# Editing a minibinder against a NUDIX domain-containing protein from Eubacteriales

Target sequence: MEPNIPSPVCRKDGVEIHAAVPKDITEAFSVIAVRENGAWLLVRHSARKTWELPGGHREPDETPLEAACRELYEETGALRFRLCACGCYSVTQGGQTSWGALFLAEAITRGPLPESEIAQVRAFAALPSALTYPTIQPVLHACAEKYLRGGALENAPLFRAPVRKGERP

Starting binder sequence: MRTLLERAREFLHFTMTREERRQLIAYARSRLRASRQGRLSEENRFSFGNLAYLYVGAYLLRTDPRDDRDDDRR

This is the structural model for those sequences.
């Protein structure tokens, strides 16, 4: 019994939340709603004044989960974290549809922010009004909140950041 | 060229200690049991499914003595 794939949970402005991607699709992005000490960590890119959920493009030979772990470290400095998958989303614009993976995480420890395009990581009690993607990210965040309330982080796997000792010159 | 399981083993080697991999296996077994009993929400079933390849990787690693150093590097 494979298609335990429900209809989209939410649809707004070309954004849909799904339980799974279609067959033969691998998400091109991973986005992580990150908890730390009861607040949400959002990031601000150096070229922008707005806030967004941590995340980015999947690299070659990564799964979406591996990309999430890497992006979480790269964009927030998280070194130890719990992480669970929350679903996937699609964005359709101009007849083009792209797919992203959504994760929920709890940052246990963070180190210094590694060198990146991120100028600042900041904790918010609730999403700020100044979001880079104001119609997309509240939908993703609400989905992550549903998983949080459902206990998905309780006993979720604990990861170390995938910082490779000595293999990256 | 690299199988999904080989990728999982390498990833887990760098991201989890042996004890944490054991905990991952226990977590997976608990979630599978709950799923079969209809006790997981749709959201939690989806989340569990995305970890399946890591669970197999962690299981395979626990029987590989050459990969034991993660718990103690000293």
């Amino acid at each position: 019994m494979e298609p335990n794939i429900p209809s989209p949970v939410c649809r707004k402005d070309g954004v849909e939340i799904h339980a799974a991607v279609p067959k033969d699709i691998t998400e091109a992005f991973s986005v992580i709603a990150v908890r730390e000490n009861g607040a949400w960590l959002l990031v601000r890119h150096s070229a922008r004044k707005t806030w967004e959920l941590p995340g980015g493009h999947r690299e070659p030979d990564e799964t979406p989960l591996e990309a999430a772990c890497r992006e979480l470290y790269e964009e927030t400095g998280a070194l130890r974290f719990r992480l669970c998958a929350c679903g996937c989303y699609s964005v359709t614009q101009g007849g083009q549809t792209s797919w992203g993976a959504l994760f929920l995480a709890e940052a246990i420890t963070r180190g210094p922010l590694p060198e990146s395009e991120i100028a600042q990581v900041r904790a918010f009690a609730a999403l700020p009004s100044a979001l880079t993607y104001p119609t997309i990210q509240p939908v993703l965040h609400a989905c992550a909140e549903k998983y949080l309330r459902g206990g998905a982080l309780e006993n979720a796997p604990l990861f170390r950041a995938p910082v490779r000792k000595g293999e990256r010159p | 060229m690299r199988t999904l399981l080989e990728r999982a083993r390498e990833f887990l080697h760098f991201t989890m200690t042996r004890e944490e991999r054991r905990q991952l296996i226990a977590y997976a077994r608990s979630r599978l049991r709950a799923s079969r009993q209809g006790r997981l929400s749709e959201e939690n079933r989806f989340s569990f499914g995305n970890l399946a390849y890591l669970y197999v990787g962690a299981y395979l690693l626990r029987t590989d003595p050459r990969d034991d150093r993660d718990d103690d590097r000293r």

All structures and binding effects described here were predicted by computation, and none was measured in an experiment.

(1) The first mutant combined p.Arg7Lys with p.Tyr53Leu and was predicted to bind worse than the starting binder, which remained the template (the best design so far). In the template, Arg7 in the binder's first helix formed a salt bridge with target Glu66 and a hydrogen bond to the backbone of target Asp61. Tyr53, in the third helix, lay against target Thr63 and hydrogen-bonded to it. The mutant could not be placed reliably on the target. Lysine keeps the charge but lacks arginine's branched hydrogen-bonding group, and leucine has neither ring nor hydroxyl, so either edit could have been responsible.

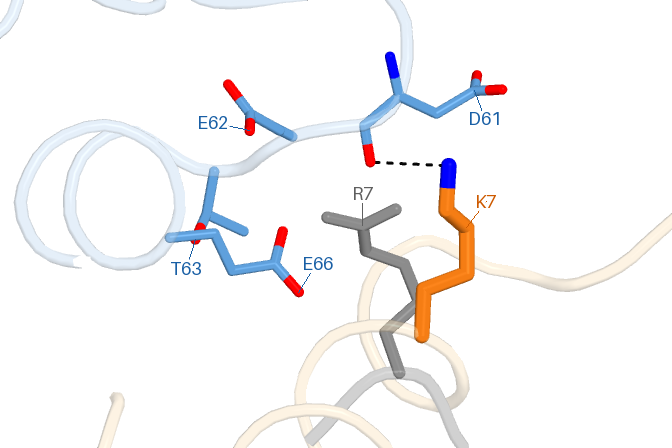
The p.Arg7Lys edit near target Asp61, Thr63 and Glu66, with the old side chain in gray, the new one in orange and target residues in blue. In every panel, a dashed line is a polar contact in that particular model; some don't hold up in repeat predictions, and the text doesn't count them.

(2) Together, p.Phe11Tyr and p.Glu43Lys were expected to reduce affinity greatly, and the template was kept. Phe11, in the binder's first helix, had nestled against target Leu65, Glu66, Cys69 and Phe159. The binder's loop residue Glu43 had rested on target Lys146 and Tyr147, with a backbone hydrogen bond to the latter. No dependable model of the complex emerged. A hydroxyl in a largely nonpolar patch and a positive charge beside target Lys146 were both plausible liabilities.

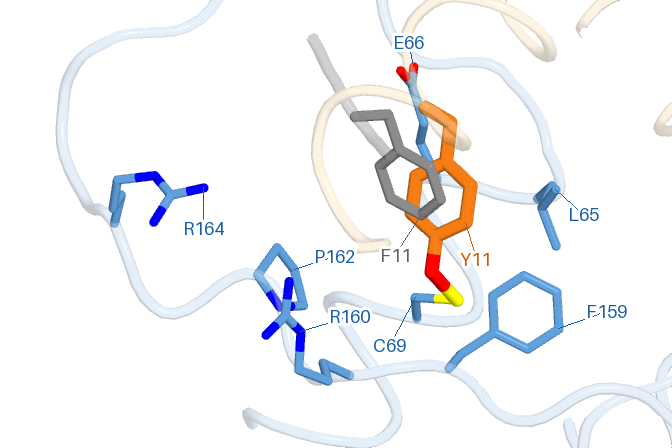
The p.Phe11Tyr edit with target Leu65, Glu66, Cys69 and Phe159.

(3) The pair p.Met16Asn and p.Arg73Glu was predicted to be neutral and was not adopted. In the loop after the binder's first helix, Met16 had leaned on target Phe159, whereas Asn16 hydrogen-bonded to the backbone of target Leu158. Position 73, in the binder's tail, made no lasting contact with either charge. The binder shifted, bringing its Arg45 to target Ala85 and Tyr147 while its Phe46 left target Ala19 and Cys86. Gains and losses apparently balanced.

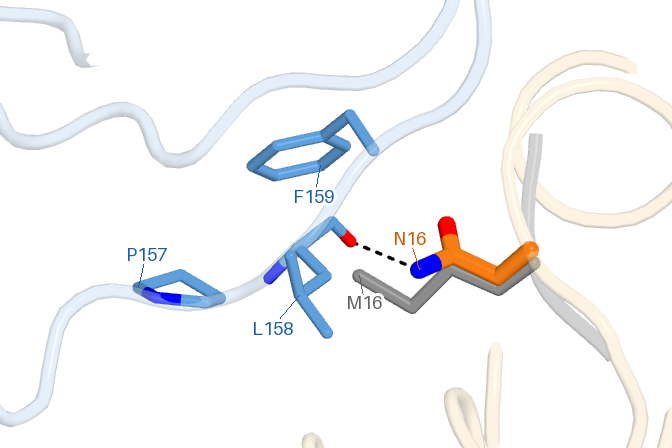
The p.Met16Asn edit with target Pro157, Leu158 and Phe159.

(4) With p.Glu42Thr and p.Tyr53Phe, predicted binding was essentially unchanged, as was the template. The binder's loop residue 42 gave up its contact with target Pro6 and only grazed target Tyr147. Phe53 could not hydrogen-bond to target Thr63, but it still lay against that residue and also reached target Leu65. Elsewhere, binder Glu20 lost its salt bridge to target Arg160. The result suggested that the hydroxyl at position 53 was dispensable when the ring remained.

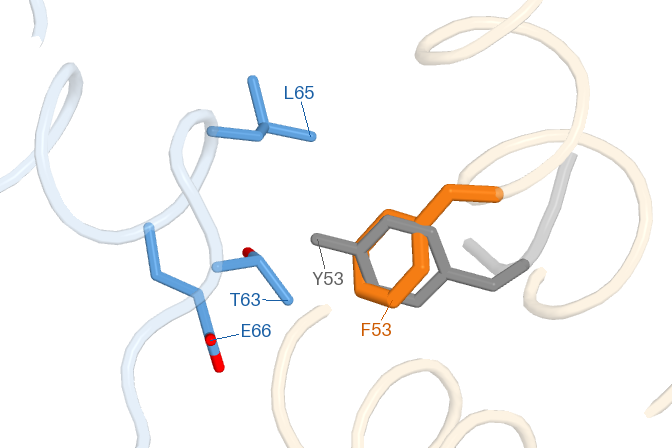
The p.Tyr53Phe edit with target Thr63, Leu65 and Glu66.

(5) A mutant carrying p.Glu20Gln and p.Leu54Ile was predicted to bind far worse and was discarded. Glu20, in the binder's second helix, had formed salt bridges with target Arg80 and Arg160, while Leu54 in the third helix had covered target Leu65 and Phe159. The mutant's position on the target was uncertain. Glutamine removes the charge that complemented the arginines, and isoleucine branches close to the backbone, which could disturb a helix or a snug fit. Their effects could not be separated.

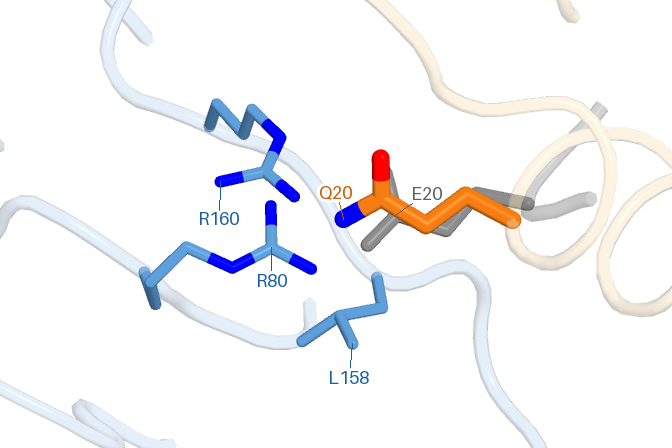
The p.Glu20Gln edit near target Arg80, Leu158 and Arg160, with the mutant laid onto the template's pose.

(6) Combining p.Arg7Glu with p.Tyr53Ser was expected to hurt severely, so the template stood. Again no trustworthy arrangement was found. Glutamate at binder position 7 would face the acidic target residues Asp61 and Glu66, probably turning attraction into repulsion. Serine at binder position 53 retained a hydroxyl but removed the ring that had covered target Thr63.

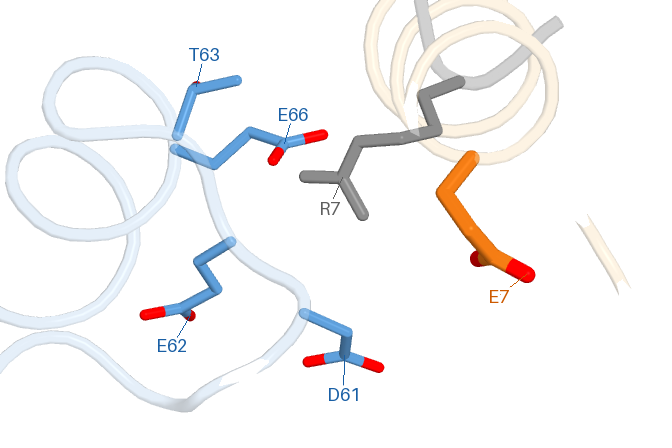
The p.Arg7Glu edit with target Asp61, Glu62, Thr63 and Glu66.

(7) The edits p.Arg7Gln and p.Glu43Asp made little difference to predicted affinity and were not retained. Binder Gln7 preserved the hydrogen bond to the backbone of target Asp61 and replaced the salt bridge to target Glu66 with a hydrogen bond. Binder Asp43 stayed against target Lys146 but lost target Tyr147, and the binder settled into a shifted position. A positive charge at position 7 therefore seemed unnecessary, provided that the side chain could still donate hydrogen bonds to these partners.

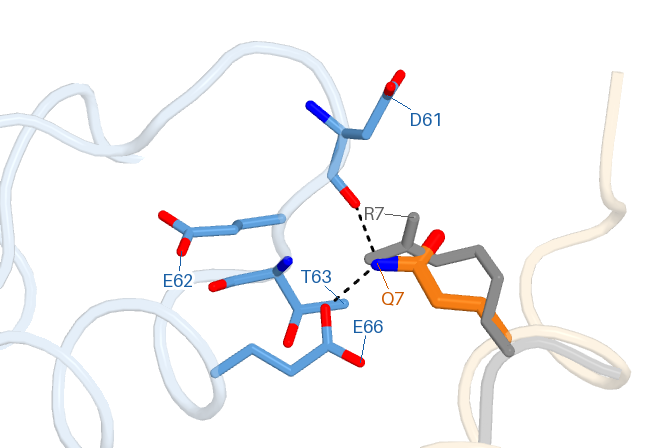
The p.Arg7Gln edit with target Asp61, Glu62, Thr63 and Glu66.

(8) On its own, p.Phe11Tyr was predicted to be deleterious and was rejected. The binding geometry was unresolved, but the only chemical change was an added hydroxyl, which the patch around target Leu65, Cys69 and Phe159 presumably could not accommodate or satisfy. The predicted loss was smaller than in mutant 2, suggesting that p.Glu43Lys had added to the damage there.

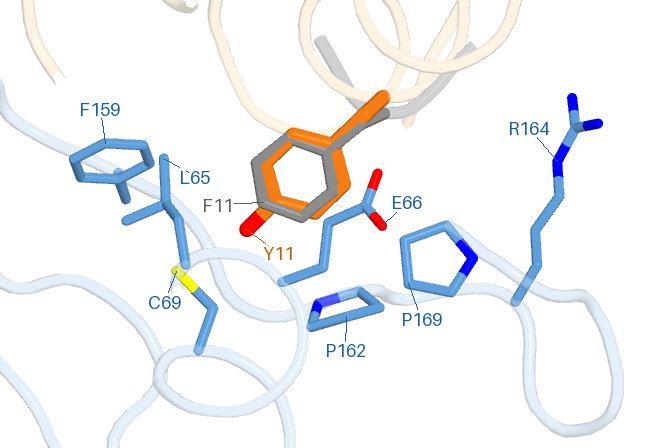
The p.Phe11Tyr edit with target Leu65, Glu66, Cys69 and Phe159.

(9) The single edit p.Arg45His was expected neither to help nor to hurt, and the template was unchanged. Neither arginine nor histidine at this position in the binder's third helix touched the target consistently. The binder moved and shed some packing against target Ala19, Tyr147 and Arg160, with no evident cost.

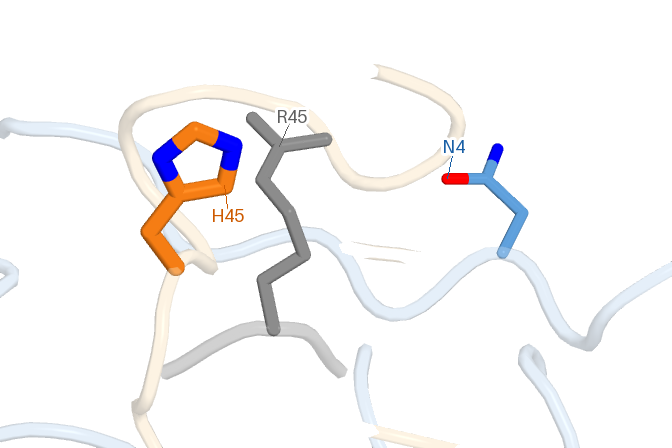
The p.Arg45His edit with target Asn4.

(10) The mutant with p.Asn44Lys and p.Tyr53Met was predicted to bind worse and was set aside. The binder's loop residue Asn44 had only brushed target Tyr147, Gly150 and Ala152, and the mutant gave no reliable complex to inspect. Methionine, like leucine and serine before it, removed the aromatic ring beside target Thr63. This pattern suggested a need for the ring, although each of those edits had been accompanied by another.

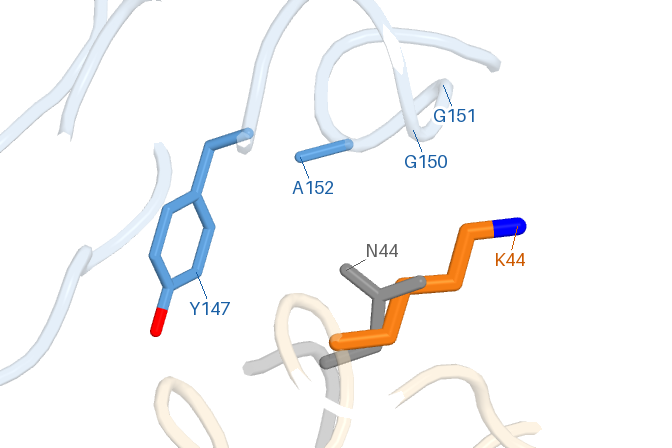
The p.Asn44Lys edit with target Tyr147, Gly150 and Ala152.

(11) A large reduction in affinity was expected from p.Glu20Ala with p.Asn44Glu, and neither was kept. The model left the binder's placement in doubt. Alanine at binder position 20 could not pair with target Arg80 or Arg160, and the outcome echoed that of mutant 5, which had also lost this charge. A contribution from the new acid at binder position 44 could not be excluded.

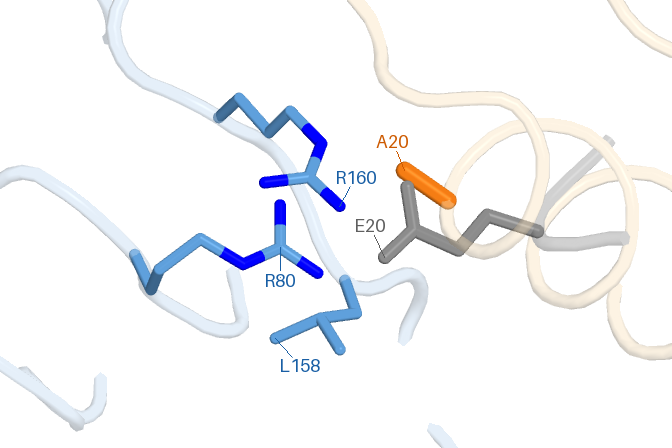
The p.Glu20Ala edit near target Arg80, Leu158 and Arg160, with the mutant laid onto the template's pose.

(12) The edits p.Glu20Asp and p.Glu42Asp were predicted to be beneficial, and this mutant became the template. Binder Asp20 kept the salt bridge to target Arg80, lost the one to Arg160 and packed against target Leu158. Target Arg160 gained a hydrogen bond from the backbone of binder Phe14, although some packing by binder Thr15 and Tyr53 was lost. Binder Asp42 made only a glancing contact with target Pro6. The shorter acid at position 20 may have fitted more closely while preserving the charge, but neither edit was tested alone.

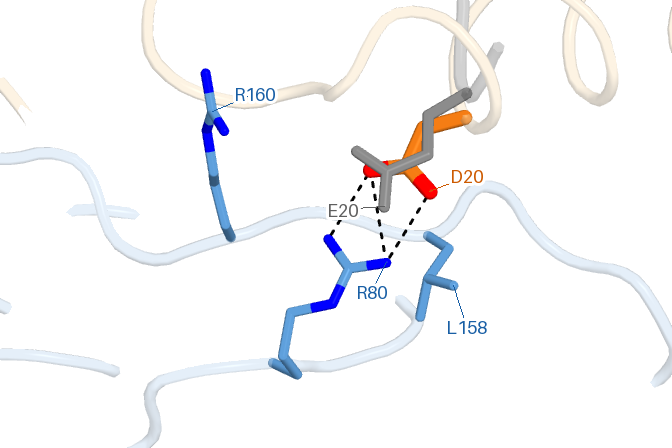
The p.Glu20Asp edit with target Arg80, Leu158 and Arg160.

(13) Adding p.Met16Leu and p.Thr17Glu was predicted to be strongly deleterious, so mutant 12 remained the template. These binder loop residues had rested on target Phe159 and Arg160, respectively, and the mutant could not be modelled on the target with confidence. The earlier contacts did not explain the loss, since leucine remains hydrophobic and glutamate might have suited an arginine. Because asparagine had been tolerated at position 16, methionine itself did not appear essential.

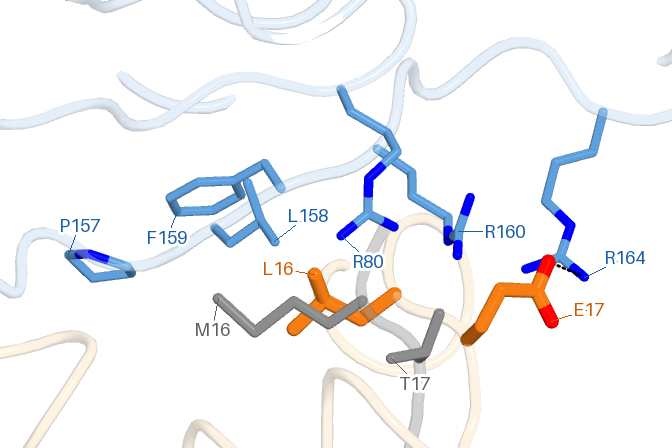
The p.Met16Leu and p.Thr17Glu edits with target Arg80, Phe159 and Arg160.

(14) The lone edit p.Asn50Ile was expected to enhance affinity and was carried into the template. In the binder's third helix, Asn50 had touched target Ala85, whereas Ile50 reached both Ala85 and Leu65. A hydrocarbon side chain probably suited these nonpolar neighbours better than an amide did. The binder also shifted: its Asn44 gained hydrogen bonds to target Tyr147 and the Cys86 backbone, and its Phe46 exchanged packing on target Ala19 for a hydrogen bond between their backbones.

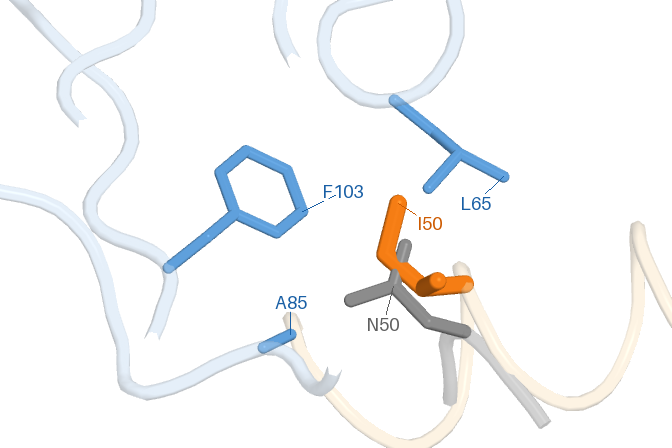
The p.Asn50Ile edit with target Leu65, Ala85 and Phe103.

(15) With p.Phe46Tyr and p.Ser47Asn, both in the third helix, the binder was predicted to bind better, and both edits were kept. Tyr46 retained the backbone hydrogen bond to target Ala19 and the packing on target Gly87, Cys88 and Ala101. It left target Ala85 and Phe103 but hydrogen-bonded to target Glu27. Ser47 had simply rested on target Ala85, whereas Asn47 also touched target Cys86 and hydrogen-bonded to target Tyr147 and the backbones of Ala85 and Gly87. Binder Asn44 lost its bond to target Cys86. The new polar groups each found partners, which probably explained the gain, though the share of each was unknown.

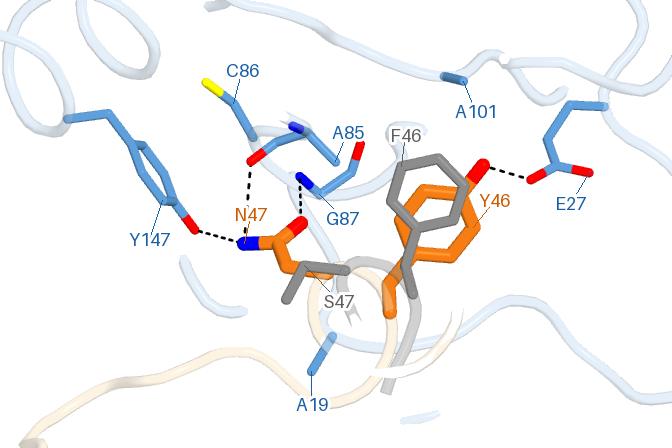
The p.Phe46Tyr and p.Ser47Asn edits with target Ala19, Glu27, Ala85, Gly87 and Tyr147.

Mutant 15 was the best design overall, carrying p.Glu20Asp, p.Glu42Asp, p.Phe46Tyr, p.Ser47Asn and p.Asn50Ile. It was predicted to bind far better than the starting binder, and its interface was modelled with confidence.

Final binder sequence: MRTLLERAREFLHFTMTREDRRQLIAYARSRLRASRQGRLSDENRYNFGILAYLYVGAYLLRTDPRDDRDDDRR

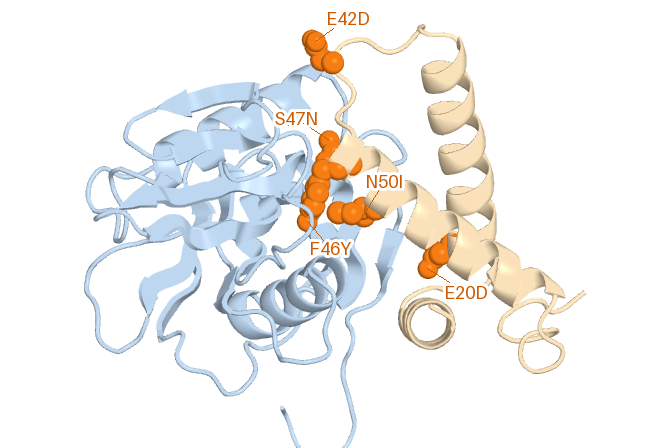
The whole final complex, with the target in pale blue, the binder in pale orange and the side chains that differ from the start as orange spheres.

For this target, the predictions favored a nonpolar centre around target Leu65, Ala85 and Phe159, covered by binder Phe11, Ile50 and Leu54, with an aromatic ring at binder position 53 beside target Thr63. Around that centre they favored matched polar groups on the binder: arginine or glutamine at position 7 for target Asp61 and Glu66, an acid at position 20 for target Arg80, and Tyr46 with Asn47 for target Glu27, Tyr147 and the strand from Ala85 to Gly87. The binder's backbone at positions 13 to 16 also held target Arg160.

The clearest change to avoid was a hydroxyl on the ring at binder position 11. On the less certain evidence of paired edits, the predictions also disfavored removing the charge at position 20 or the ring at position 53, placing an acid at position 7 or lysine at position 43, and combining Leu16 with Glu17.